Engineer: The target is an Imm-5-like domain-containing protein: MSDRTTSKPKRKPKVNRDTEPGWRYHRLFAVKAAQEAGRVLAIFEKEHPEDDRPRVAIEAIQAWGDGVRTLGMVEVRRLALDAHAAAREAKTDAARFAARAAGQAVAVWHVPTHAMAVPMYVCKARHALTPKMKGKRTSVD

The starting nanobody, numbered sequentially, is: DVQLVESGGGLVQPGGSLRLSCAASESNFILNRMAWYRQGPGEQRELVAVIISDGSTNYADSVKGRFTISRDNAKNMVYLLMSNLRPEDTAVYYCNRSRLGPWGQGTQVTVSS

Co-folded model of the target and the binder:
């Protein structure tokens, strides 16, 4: 099984995410997901500046996607759970959705198709910033 | 990669002041949040102060009213002005964007009479 330590695994069901060359799209999806979630991270951090759980999740998946660190299942699960805990504690819907985007971004490590959920949460976060509180169309300039 | 270098620590008497500096190698969305942490002897690293890129700040209760975090985005610098220092402020101070490493060497602040 030396191929697992120096090259991609030969078994089809097992994939080493840190060394498998056929997963380069997986890492590209991770980087994109991190960048998308990063675009709304400030919404959460402005309201909860002391809480870095969404940032830590985004930074971890970004670094993994860039090839500058390794991640394992236990760490990924912890990062995602912590980001979703931050979302549950958020004061506004906009901050909640921003933290959800972070949790979904790190989950791309395990399931690449979660990358598609990140833009949806980004959209929800931005939409929640412009609520129809006065029956108004949009209040943004 | 981003590198963060802390400086400005030293020995000071209670009631004194120090200004810590943190130099960042580049500015990007990862640096939209910057924070100071400190670690006393035998203790875990704790969050001290946070600044967001829009200038919003937050402080640990133990330092409110005494410490001021600020940033100079043109110089990629973050500062911590510490006033009315107390012996319990003795620690190694670190800057980072989050509690996720890597960590620099930090800068030692020692407050003793």
């Amino acid at each position: 099984m030396s191929d697992r330590t120096t090259s991609k695994p030969k078994r089809k069901p097992k994939v080493n995410r840190d060394t498998e060359p056929g997963w380069r799209y997986h890492r590209l999806f991770a980087v994109k997901a991190a960048q998308e979630a990063g675009r709304v991270l400030a919404i959460f951090e402005k309201e909860h500046p002391e809480d870095d759980r969404p940032r830590v999740a985004i930074e971890a998946i970004q670094a993994w996607g860039d090839g500058v660190r390794t991640l394992g299942m236990v760490e990924v699960r912890r990062l995602a759970l912590d980001a979703h805990a931050a979302a549950r504690e958020a004061k506004t819907d906009a901050a909640r959705f921003a933290a959800r985007a972070a949790g979904q971004a790190v989950a791309v490590w395990h399931v690449p198709t979660h990358a598609m959920a990140v833009p949806m949460y980004v959209c929800k976060a931005r939409h929640a910033l412009t609520p129809k509180m006065k029956g108004k169309r949009t209040s943004v300039d | 990669d981003v590198q963060l270098v802390e400086s400005g620590g030293g020995l000071v008497q209670p009631g004194g002041s120090l200004r810590l500096s943190c130099a960042a190698s580049e500015s990007n969305f990862i640096l939209n949040r910057m924070a100071w942490y400190r670690q006393g002897p035998g203790e875990q690293r704790e969050l001290v102060a946070v600044i967001i890129s829009d200038g919003s700040t937050n402080y640990a209760d133990s330092v409110k009213g005494r410490f001021t975090i600020s940033r100079d985005n043109a110089k990629n610098m973050v500062y911590l002005l510490m006033s009315n220092l107390r012996p319990e402020d003795t620690a190694v101070y670190y800057c980072n964007r989050s509690r996720l490493g890597p960590w620099g060497q930090g800068t030692q602040v020692t407050v003793s009479s």

Analyst: All structures and binding effects here come from computation, not measurement.

Engineer: The first trial is S98G. The binder's S98, in CDR3, rests against target D52 and R55 and hydrogen-bonds to E59. What does it do to binding?

Analyst: It sharply weakens predicted binding, and no reliable pose emerges. Glycine removes the hydroxyl and makes the loop more flexible, and either could be costly.

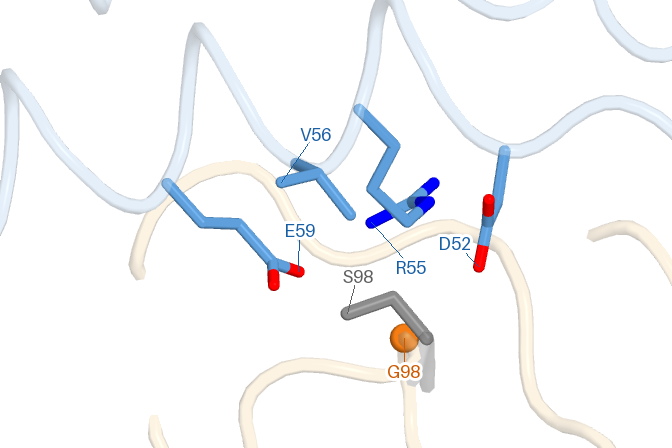
S98G near target D52, R55, V56 and E59, with the old side chain gray, the new one orange and target residues blue. Here and below, any dashes link polar atoms that lie close in one sampled model; the text goes by what most predictions agree on, which may be fewer bonds.

Engineer: In CDR2, I52 lies against target E45. Would you expect I52Y to loosen the binder's hold?

Analyst: Yes, considerably, and the model cannot place the binder with confidence. The aromatic ring is probably too bulky here.

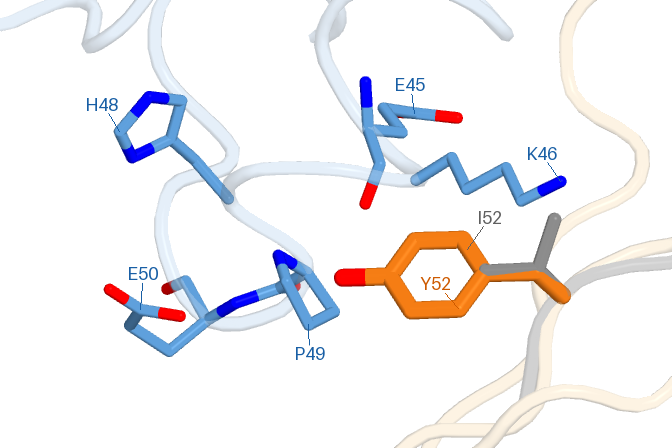
I52Y overlaid on the baseline pose, near target E45, K46 and P49.

Engineer: R99 in CDR3 touches target V56 and grips target D52 through a salt bridge and a backbone hydrogen bond. Characterise the effect of R99N.

Analyst: Very unfavourable in the prediction, with no dependable pose. Asparagine is shorter and neutral, so it cannot form the salt bridge, which likely anchors this loop.

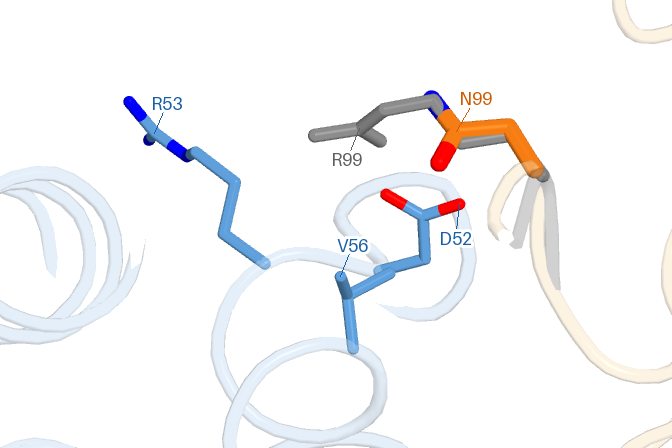
R99N near target D52, R53 and V56.

Engineer: Binder V50 contacts target P49, I52 meets E45, and L100 in CDR3 covers V56 and E59. Is binding preserved in V50Y+I52M+L100T?

Analyst: No, predicted binding falls steeply and the pose is uncertain. Tyrosine may crowd the proline, or threonine may cover the valine poorly, but the substitutions cannot be judged separately.

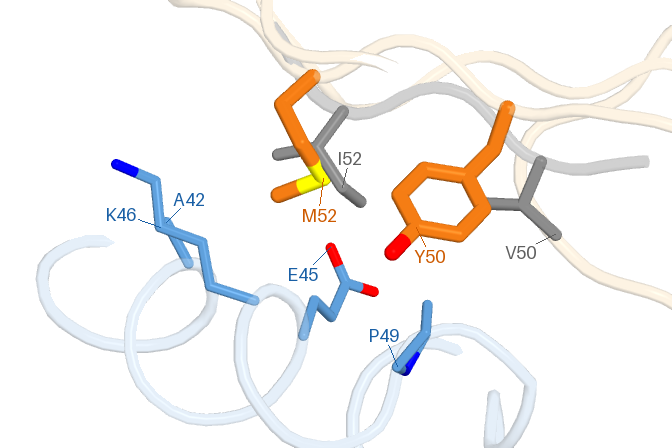
I52M and V50Y near target E45, K46 and P49.

Engineer: N32 in CDR1 grazes target R55, I52 lies against E45, and S56 in CDR2 has no lasting contact. What does N32D+I52T+S56T do?

Analyst: It strengthens predicted binding and becomes the baseline. Binder D32 forms a salt bridge with target R55, although binder R97 now sits near that same positive charge. T52 only brushes target E45, K46 and P49, and T56 brushes K46. The new charge pair is a plausible cause, but no substitution is tested alone.

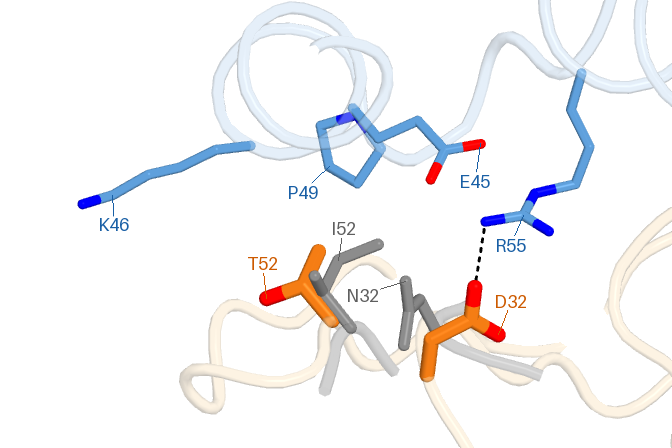
I52T and N32D near target E45, K46, P49 and R55.

Engineer: D54 in CDR2 leans on target K46 and forms a salt bridge with it. Would you expect D54A to loosen the hold?

Analyst: Yes, the modelled hold loosens. Alanine makes no lasting contact. Binder T52 settles against target P49, and N58 against E50, but that apparently cannot replace the charge pair.

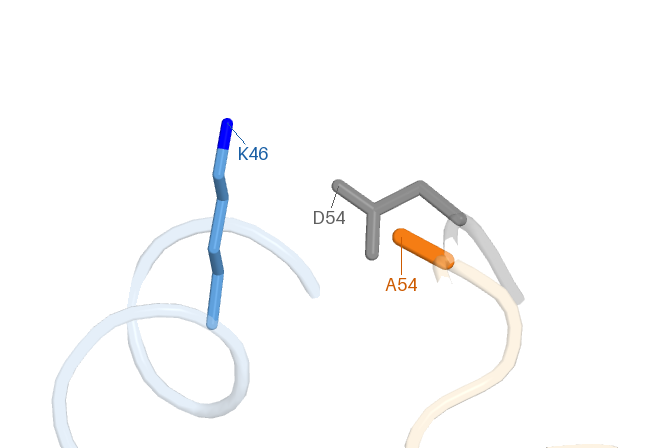
D54A beside target K46.

Engineer: Binder T52 only skims target E45, K46 and P49. Characterise the effect of T52Y.

Analyst: Strongly unfavourable: predicted binding suffers and no convincing pose appears. Tyrosine has now fared badly here in both backgrounds, so light contact need not mean room for a ring.

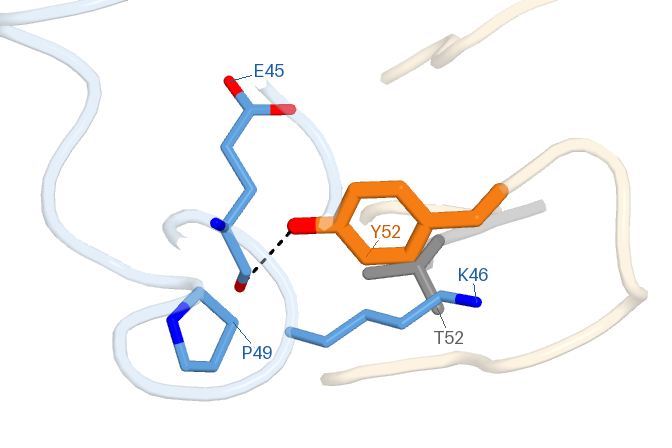
T52Y near target E45, K46 and P49.

Engineer: Binder V50 touches target P49, T56 brushes K46, and R97 in CDR3 lies against the like-charged R55. Is binding preserved in V50R+T56I+R97Y?

Analyst: No, it is predicted to be much reduced, with the binder's placement unresolved. Removing the repulsion at 97 might help, while a long, charged arginine might fit poorly against proline. The combination hides each one's effect.

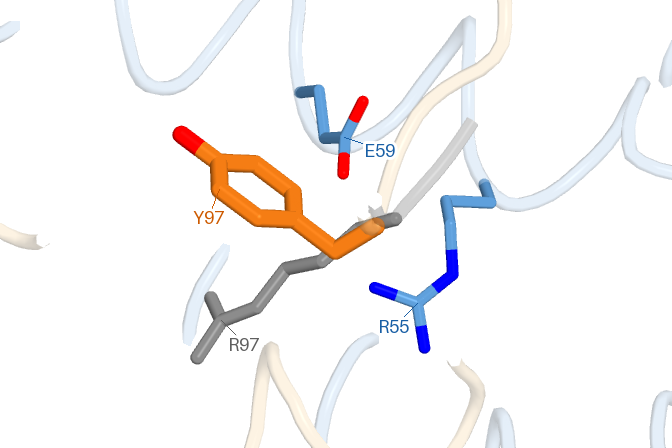
R97Y overlaid on the baseline pose, near target R55 and E59.

Engineer: S53 in CDR2 has no persistent contact with the target. What does S53G do?

Analyst: It improves predicted binding, so G53 joins the baseline. Glycine makes no steady contact either, leaving the gain unexplained by contacts. It may let the loop bend more comfortably.

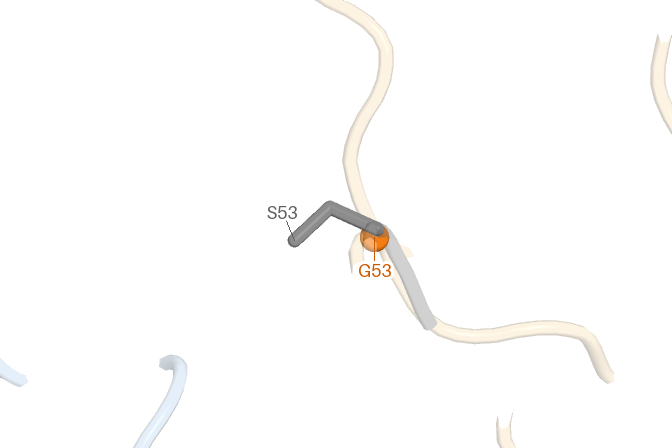
S53G, with no target residue close enough to draw.

Engineer: Binder D32 pairs with target R55 but sits near the like-charged E45. Its CDR1 neighbour R33 lies against both and hydrogen-bonds to the P49 backbone. L100 covers target V56, E59 and A60. Would you expect D32A+R33Y+L100F to loosen the hold?

Analyst: Yes, greatly, and the model finds no trustworthy pose. Both CDR1 charges disappear while the side chain at 100 grows, and any of these changes could be responsible.

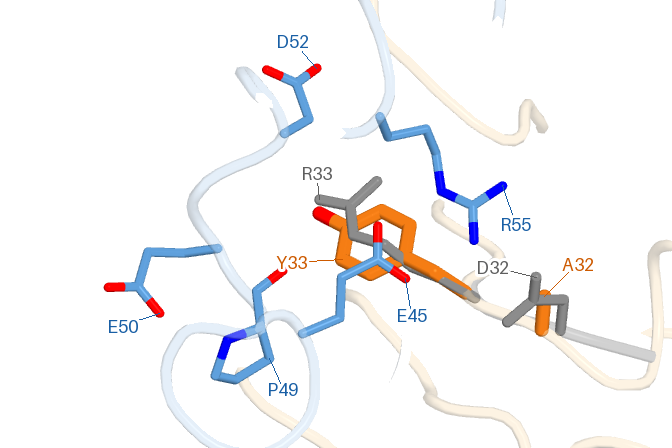
R33Y and D32A overlaid on the baseline pose, near target E45, P49 and R55.

Engineer: Binder T52 now lightly touches target E45 and P49. Characterise the effect of T52W.

Analyst: Markedly unfavourable for predicted binding, despite new contacts. Tryptophan hydrogen-bonds to target E45 and presses against E45 and K46. Binder T56 meets K46, R33 and R97 gain salt bridges to E45 and E59 respectively, and D32 is no longer near E45.

However, target P49 loses its contact with binder V50 and its backbone hydrogen bond from R33. The large ring seems to shift the binder off that loop, at a cost the additions do not repay.

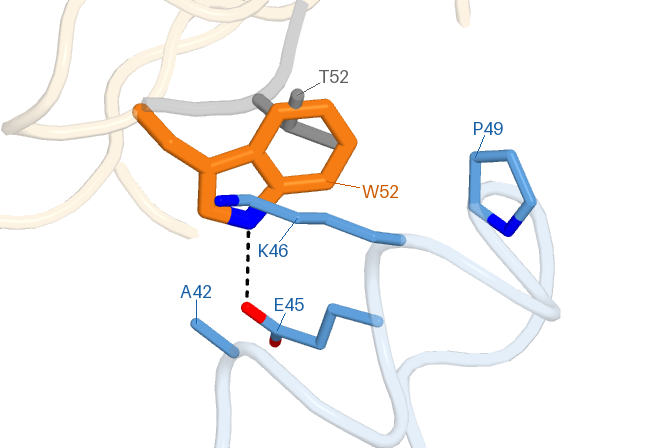
T52W near target A42, E45, K46 and P49.

Engineer: N58 in CDR2 rests on target P49. Is binding preserved in N58F?

Analyst: Preserved and improved in the prediction, making this the baseline. Phenylalanine spans target P49 and E50, and binder R97 comes to rest against R55. Aromatic rings stack well on proline, which probably helps here.

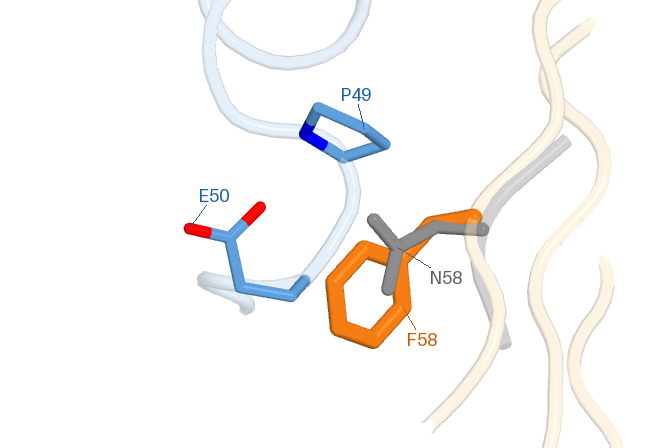
N58F beside target P49 and E50.

Engineer: Binder R33 lies against target E45 and the like-charged R55, and hydrogen-bonds to the P49 backbone. What does R33G do?

Analyst: Predicted binding drops heavily, leaving no credible pose. The arginine's packing and hydrogen bond apparently outweigh any repulsion, though glycine's flexibility could also contribute.

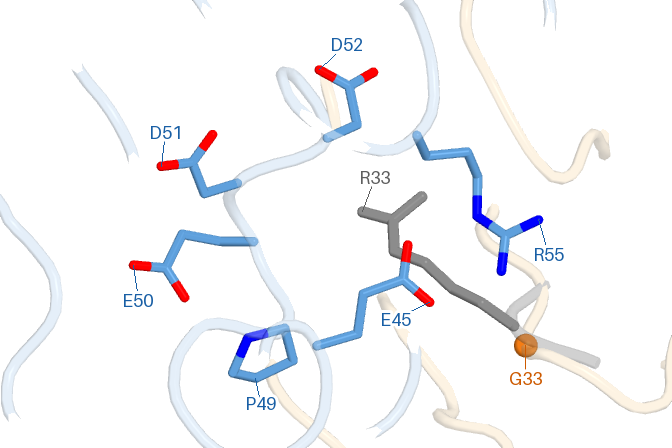
R33G overlaid on the baseline pose, near target E45, P49 and R55.

Engineer: V50 in CDR2 sits against target P49. Would you expect V50L to loosen the hold?

Analyst: Yes, the computed hold is far weaker and the pose is in doubt. Leucine is also hydrophobic, but longer and differently branched, suggesting a tight fit. The earlier combinations with tyrosine or arginine here are consistent with that.

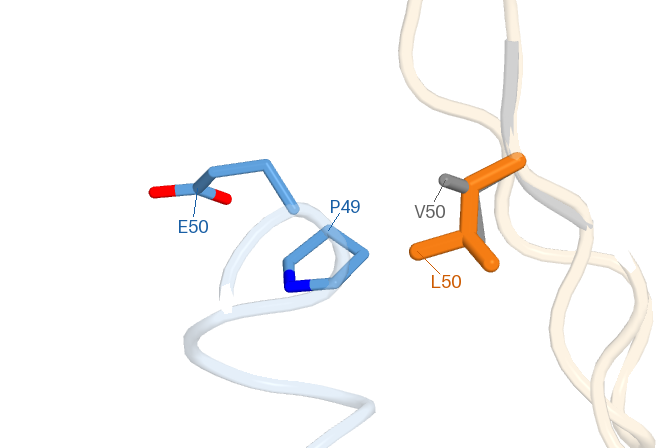
V50L overlaid on the baseline pose, near target P49 and E50.

Engineer: Binder R99 still touches target V56 and holds D52 by a salt bridge and a backbone hydrogen bond. Characterise the effect of R99E.

Analyst: Highly unfavourable for predicted binding. The backbone hydrogen bond survives, but glutamate puts a negative charge beside target D52, and the salt bridge and the packing on D52 and V56 go. Binder R97 also lifts off R55, and L100 off A60. Together with R99N, this suggests the site needs a long, positive side chain.

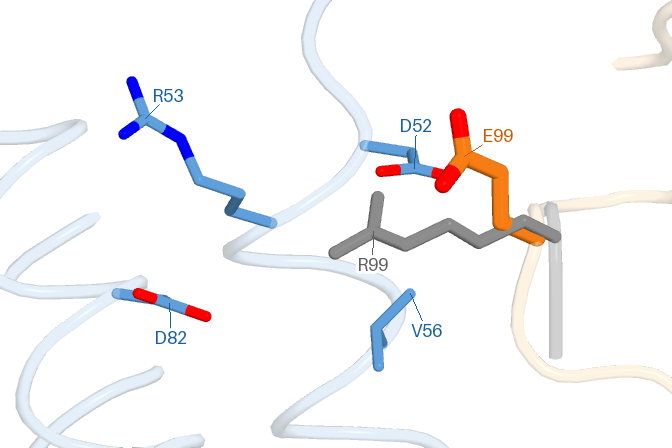
R99E near target D52, R53, V56 and D82.

Engineer: Which design comes out best?

Analyst: The one carrying N32D+I52T+S53G+S56T+N58F. It has a confidently modelled interface and is predicted to bind far better than the start: DVQLVESGGGLVQPGGSLRLSCAASESNFILDRMAWYRQGPGEQRELVAVITGDGTTFYADSVKGRFTISRDNAKNMVYLLMSNLRPEDTAVYYCNRSRLGPWGQGTQVTVSS

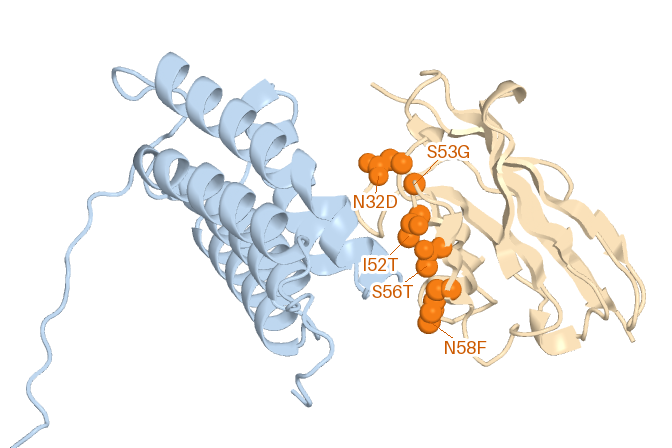
The final complex, with the target pale blue, the binder pale orange and side chains that differ from the start as orange spheres.

Engineer: What does this target want from a binder?

Analyst: The predictions favour matched charges along its helices: binder R99 against target D52, D54 against K46 and, less certainly, D32 against R55. They also favour serine at binder 98 to hydrogen-bond with target E59. L100 covers target V56 and A60, though it is never changed alone.

Around the target's P49 loop, they favour arginine at binder 33 to reach the backbone, a compact valine at 50 and an aromatic ring at 58, with framework L47 against target E50. Glycine is preferred at binder 53, away from the contacts.

They argue against large aromatics at binder 52, longer side chains at 50, glycine at 33 or 98, and removing or reversing the charge at 99. Extra contacts that come at the expense of the grip on P49 look like a poor trade.